# Editing a minibinder against a bacterial Pleckstrin homology domain

The starting design was a 91-residue minibinder modelled against a bacterial Pleckstrin homology domain-containing protein from the Terrabacteria group.

Target sequence: MAYIKFKELSKYFDFKLQVKPEELPSYVEEYVEDCEEILIGYKNSKDYVVFTDKKMILFDRDTLAVYYKKIHIFPYRSISSSAINFKPGKVELLFSFDSGYQLHINFVDMNHEKKEVIKQVYKMMMKTTI

Starting binder: EKVKGYDYLAELSKKYGVAFYLIVEGNGPYLDFGSKDPAILKIIILDPKIDNYEEAVLKVVTAKLKDYKPFTEILSDAIDAAEKYLEERSQ

Co-folded model of the target and the binder:
Amino acid sequence: MAYIKFKELSKYFDFKLQVKPEELPSYVEEYVEDCEEILIGYKNSKDYVVFTDKKMILFDRDTLAVYYKKIHIFPYRSISSSAINFKPGKVELLFSFDSGYQLHINFVDMNHEKKEVIKQVYKMMMKTTI
Amino acid sequence: EKVKGYDYLAELSKKYGVAFYLIVEGNGPYLDFGSKDPAILKIIILDPKIDNYEEAVLKVVTAKLKDYKPFTEILSDAIDAAEKYLEERSQ
Repeated sequence: MAYIKFKELSKYFDFKLQVKPEELPSYVEEYVEDCEEILIGYKNSKDYVVFTDKKMILFDRDTLAVYYKKIHIFPYRSISSSAINFKPGKVELLFSFDSGYQLHINFVDMNHEKKEVIKQVYKMMMKTTI
Repeated sequence: EKVKGYDYLAELSKKYGVAFYLIVEGNGPYLDFGSKDPAILKIIILDPKIDNYEEAVLKVVTAKLKDYKPFTEILSDAIDAAEKYLEERSQ
């Protein structure tokens, strides 16, 4: 059972579609450093998550305020603990950050090849956190 | 590198025993740089030993996004402000 220290610092996302770095919106590069590399992205109907070699960036839209946006910036070095769980057609990632933030990312419609990609991204994240 | 980034922020976290939460928020599809209502970068500085969120928030450092300035420089300036706050608090 995940511990939620602050309800204000918790979020859940579902993602379905894998997005190659060159297919991401051009504004994503504005949040990426010169020596930082975009690895892969995922999207749903309104949100994106972008994994780089140093951080994950969540482009989060409020459904009720269509034009209001939140961009969460989570450097891997701020991860205090994490978990990955493989299920039929799904992969779950859970993160606790040193700020107390609790992030739950659920990837759906995942075949074997797509699960392998998420596994490699997760391994990269863990190299950076230590 | 003279530009402060996420590695420097991690060092500040260790040095001062604080945590950071970074968020950019505002209106517009691309965080409309140069608008009169630009998106705001926030560095929320937290004391991880405090269990009440309102009390745990030590400081919110804010910076407006600008079309003439790269995000990395805006972040670096915000980190400078966070560092100054932490130095003053530690005295």

The binder's first strand paired with the target's, its L22, V24 and G26 forming backbone hydrogen bonds with target I73, I71 and K69. On one flank, binder Y21 and Y53 lay against a hydrophobic patch around target L9. On the other, binder L31, L65 and F71 gathered around target Y31. Every structure and outcome here is a prediction, with no affinity measurements behind it.

Each candidate was made from, and compared with, the best design so far, called the template. Edits always refer to binder residues.

## Y21H+L22M

Y21H+L22M was expected to reduce affinity. Binder Y21 had touched target L9, F74 and Y101 and hydrogen-bonded to target H72. Histidine kept all but L9, while binder M22 preserved the strand pairing and added target P75. The smaller ring may have covered the patch less well, though neither edit was tested alone.

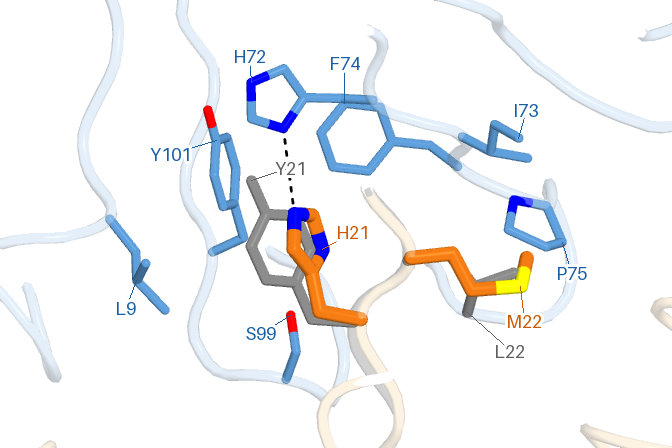
Y21H+L22M near target L9, H72, I73 and Y101, with old side chains gray, new ones orange and target residues blue. Each close-up shows one of several predicted models, with close polar atoms joined by dashes; some don't hold up in repeat predictions, and the text doesn't count them.

## V24W+E25D

With V24W+E25D, expected affinity fell sharply, and the candidate could not be placed reliably. Binder V24 had sat against target I71, and binder E25 had reached target Y68 and K70. Tryptophan may have crowded the paired strands, or the shorter aspartate may have fallen short of its partners.

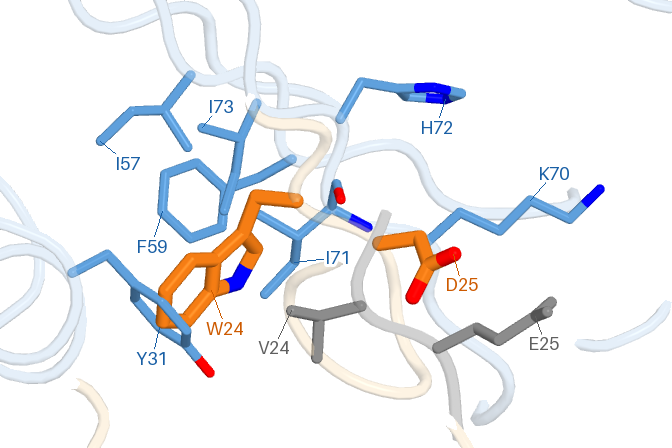
V24W+E25D laid onto the earlier pose, near target Y31, K70 and I71.

## P29I

P29I was expected to reduce affinity greatly and left the binding mode uncertain. The binder's loop proline had made no lasting target contact, so the interface offered no explanation.

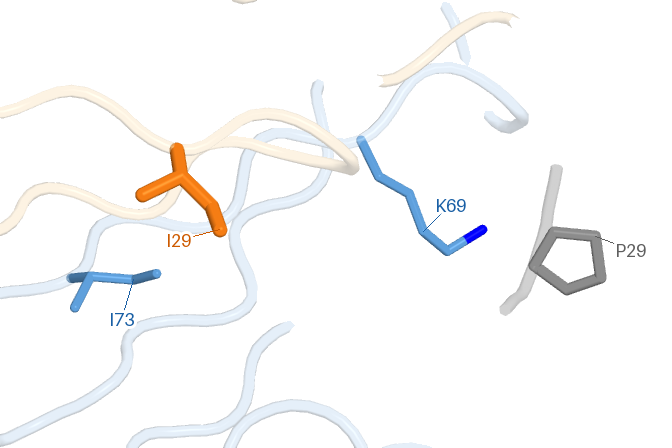
P29I laid onto the earlier pose, with target K69 and I73.

## D7W

D7W lowered expected affinity. Aspartate in the binder's first helix had formed a salt bridge with target R77, which tryptophan only grazed. Losing that charge pair was the likely cost.

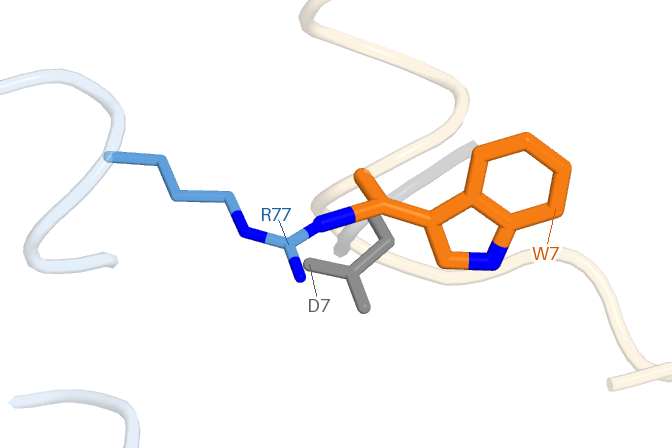
D7W beside target R77.

## Y21D

A large reduction in affinity was predicted for Y21D. Aspartate traded the tyrosine's contacts for a hydrogen bond to target S99, and binder Y53 lost target F6, E8 and L9. A small, charged side chain apparently could not hold this hydrophobic flank together.

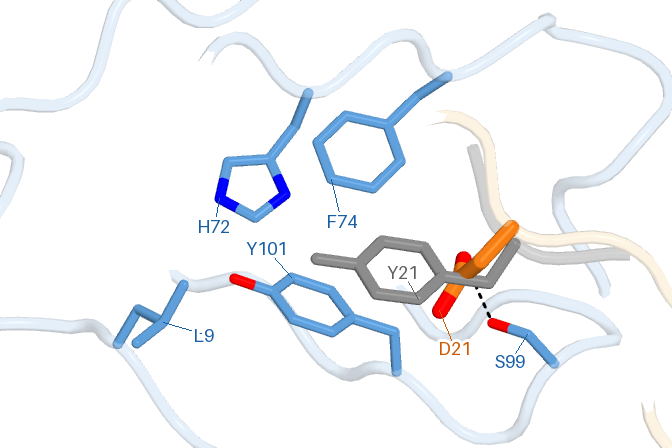
Y21D among target L9, H72, F74, S99 and Y101.

## P29K

P29K was expected to enhance affinity and became the template. Like proline, lysine had no stable target partner. Elsewhere, binder L31 gained target K69 and binder L46 gained target L9, while binder Y30 and I50 lost contacts. Given the isoleucine result, removing proline was not enough; this loop position may prefer a water-loving side chain.

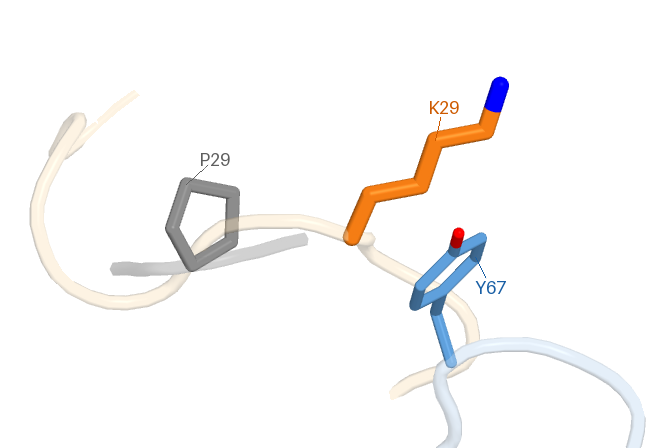
P29K near target Y67, with the old binder laid onto the new pose.

## Y21H+L22E

Y21H+L22E was expected to reduce affinity severely, with no dependable placement on the target. The same histidine had been less damaging alongside methionine on the earlier template. This suggested that glutamate, a charge beside the target's hydrophobic I73, added to the harm.

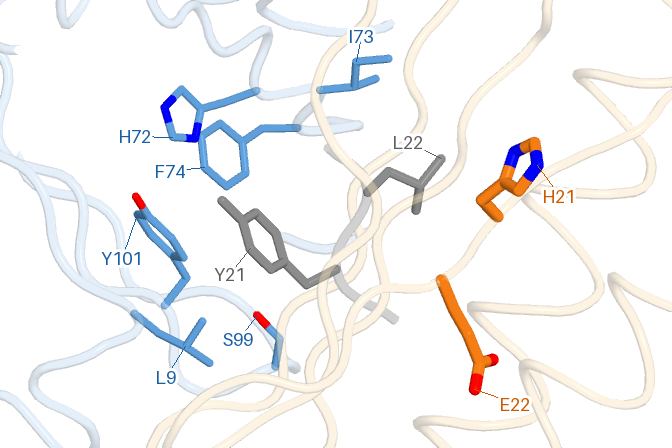
Y21H+L22E laid onto the earlier pose, near target L9, H72, I73 and Y101.

## N27Y+S35G

Expected affinity rose with N27Y+S35G, and both edits were carried forward. Binder N27 had only brushed target Y67 and Y68, whereas tyrosine rested against both, plausibly extending the aromatic packing at the strand's end. Neither serine nor glycine at binder position 35 held a target contact, but nearby binder D32 gained a backbone hydrogen bond to target K69. The pair's contributions could not be separated.

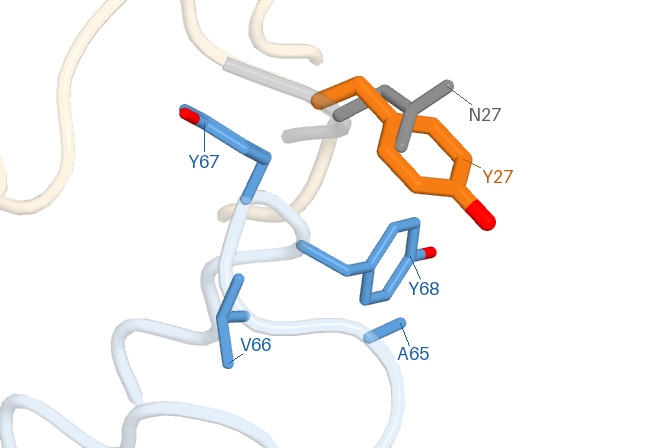
N27Y beside target V66, Y67 and Y68.

## L46Y

L46Y brought a steep drop in expected affinity. Leucine on the binder's second strand had touched target L9 and S99. Tyrosine gave up L9 but reached target F6 and hydrogen-bonded to target Y101. Meanwhile, binder E25 lost target Y68 and K70, so the larger ring may have gained local contacts by shifting the binder elsewhere.

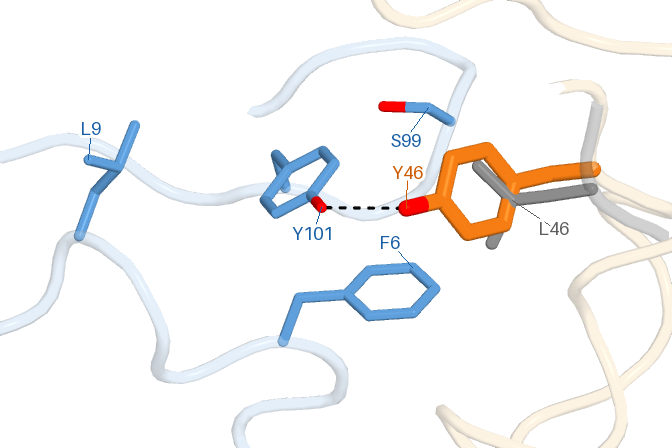
L46Y among target F6, L9, S99 and Y101.

## L22E+Y27N

L22E+Y27N was expected to reduce affinity. Binder E22 kept the backbone bond to target I73 but lost leucine's packing against it, and the restored asparagine again scarcely met target Y67 and Y68. Either loss of hydrophobic contact could have been responsible.

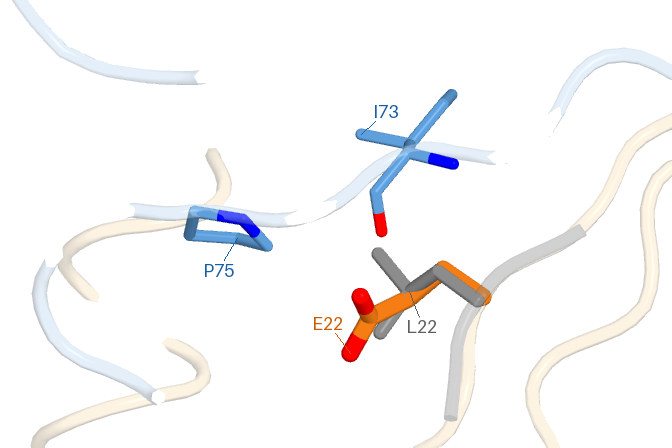
L22E near target I73 and P75.

## D32S+G34N

Affinity was predicted to decline with D32S+G34N. Binder D32 had leaned on target Y27 and bonded through its backbone to target K69; serine did neither, and binder N34 merely skimmed target E30. Between them, binder F33 lost target Y27 and F59, suggesting that the loop had changed shape.

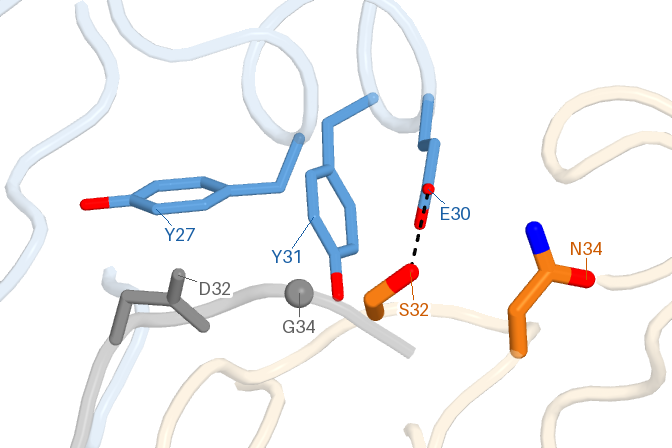
D32S+G34N near target Y27, E30 and Y31, with the old binder laid onto the new pose.

## I23V

I23V left expected affinity about the same, and the template stood. Valine lay against target K70 as isoleucine had, so the extra methyl group seemed dispensable.

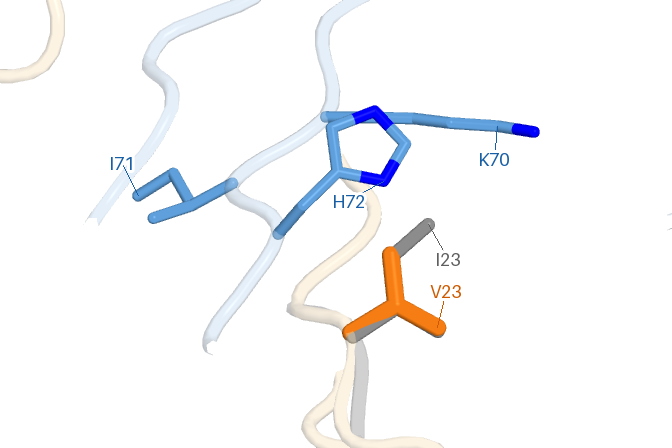
I23V beside target K70, I71 and H72.

## K29E+F71M

K29E+F71M made no appreciable difference to expected affinity and was not kept. Binder position 29 stayed at the fringe of target Y67 with either charge, which fitted a preference for polarity over any particular charge. Methionine in the binder's second helix retained target Y31 and exchanged target I73 for E30. Opposing effects of the two edits could not be excluded.

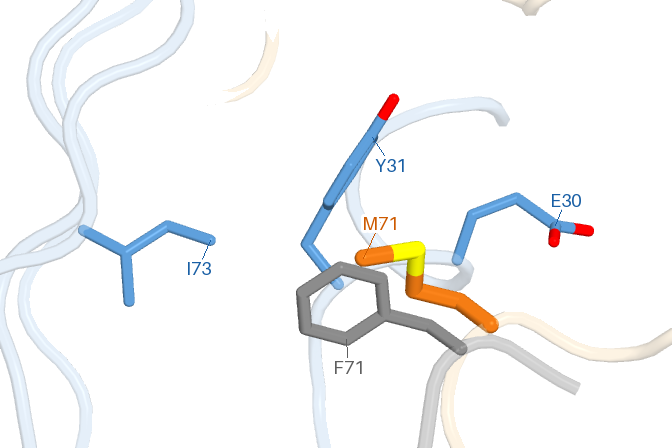
F71M near target E30, Y31 and I73.

## E25M+L65R

E25M+L65R was expected to reduce affinity. Methionine lost binder E25's hydrogen bond to target Y68 and its packing with Y68 and K70. Binder R65 replaced leucine's hydrophobic contact with target Y31 by a hydrogen bond, and added a salt bridge to target E30. These new polar links, probably exposed to water, apparently did not repay the losses.

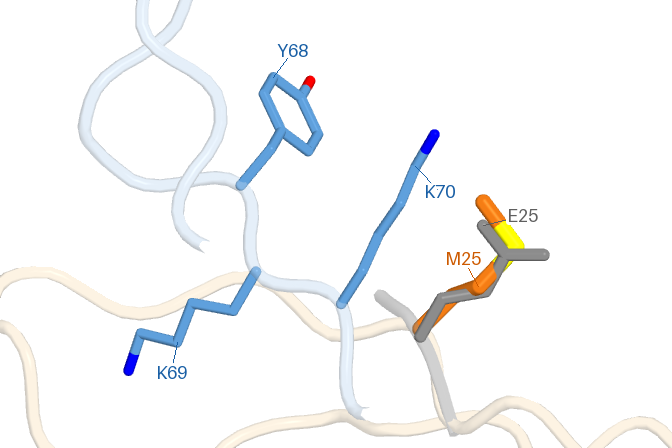
E25M beside target Y68, K69 and K70.

## P70S

P70S was expected to enhance affinity, making it the new template. Proline had no regular target contact, and serine only approached target D34. Elsewhere, binder V24 gained target Y31, binder Y6 gained target K54, and binder G35 bonded through its backbone to target E30, although some other contacts lapsed. Freeing the backbone just before the binder's second helix may have allowed a better fit.

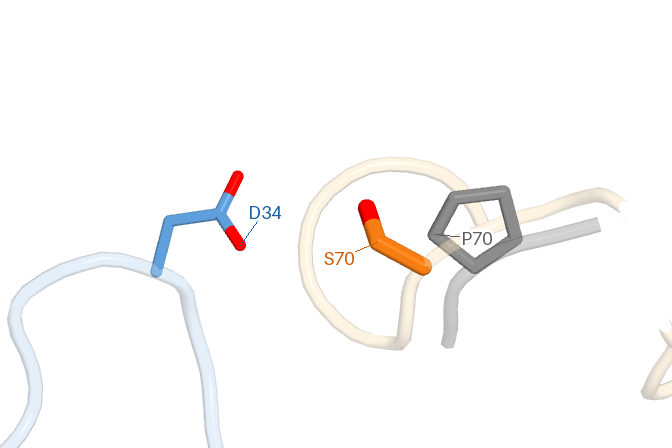
P70S near target D34.

## I23A

Expected affinity was essentially unchanged by I23A, which was not adopted. Alanine largely withdrew from target K70, but binder E25 gained packing and a salt bridge there, perhaps compensating. As with valine, bulk at binder position 23 seemed unnecessary.

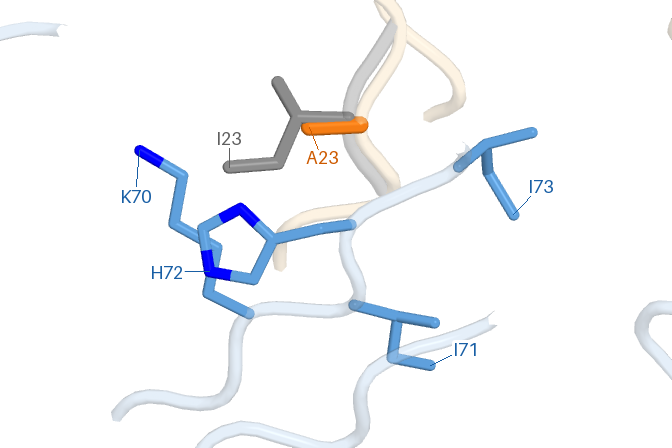
I23A near target K70, I71, H72 and I73.

## The resulting design

The best design carried N27Y+P29K+S35G+P70S. Its interface was modelled with confidence, and its expected affinity was far above that of the start.

Final binder: EKVKGYDYLAELSKKYGVAFYLIVEGYGKYLDFGGKDPAILKIIILDPKIDNYEEAVLKVVTAKLKDYKSFTEILSDAIDAAEKYLEERSQ

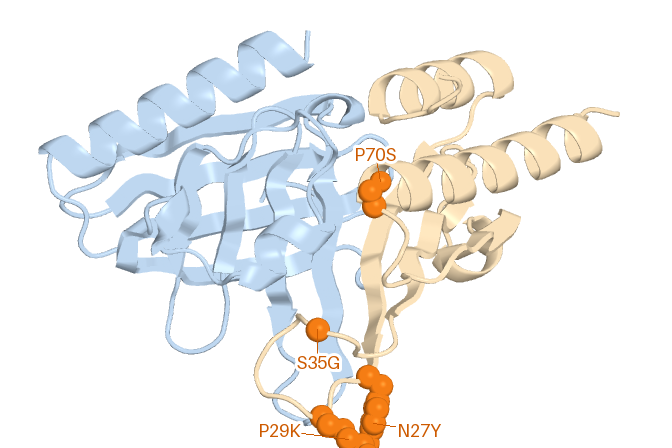
The final complex, with the target pale blue, the binder pale orange and side chains that differ from the start as orange spheres.

## What the target wants

The predictions favored a binder strand paired with target K69 through I73, with hydrophobic support on both flanks. The clearest side-chain preferences were tyrosine at binder 21 and leucine at 46, facing the patch around target L9 and Y101, and aspartate at 7 opposite target R77. Paired edits pointed less firmly to leucine at binder 22, valine at 24, glutamate at 25 for target Y68, and tyrosine at 27 for target Y67. They also supported preserving the loop around binder F33 and keeping hydrophobic contact with target Y31.

Away from direct contacts, the models favored a charged residue at binder 29 and serine over proline at 70, while position 23 tolerated smaller side chains. They argued against isoleucine at binder 29, acidic residues at 21 and probably 22, and large rings at 7, 46 and possibly 24.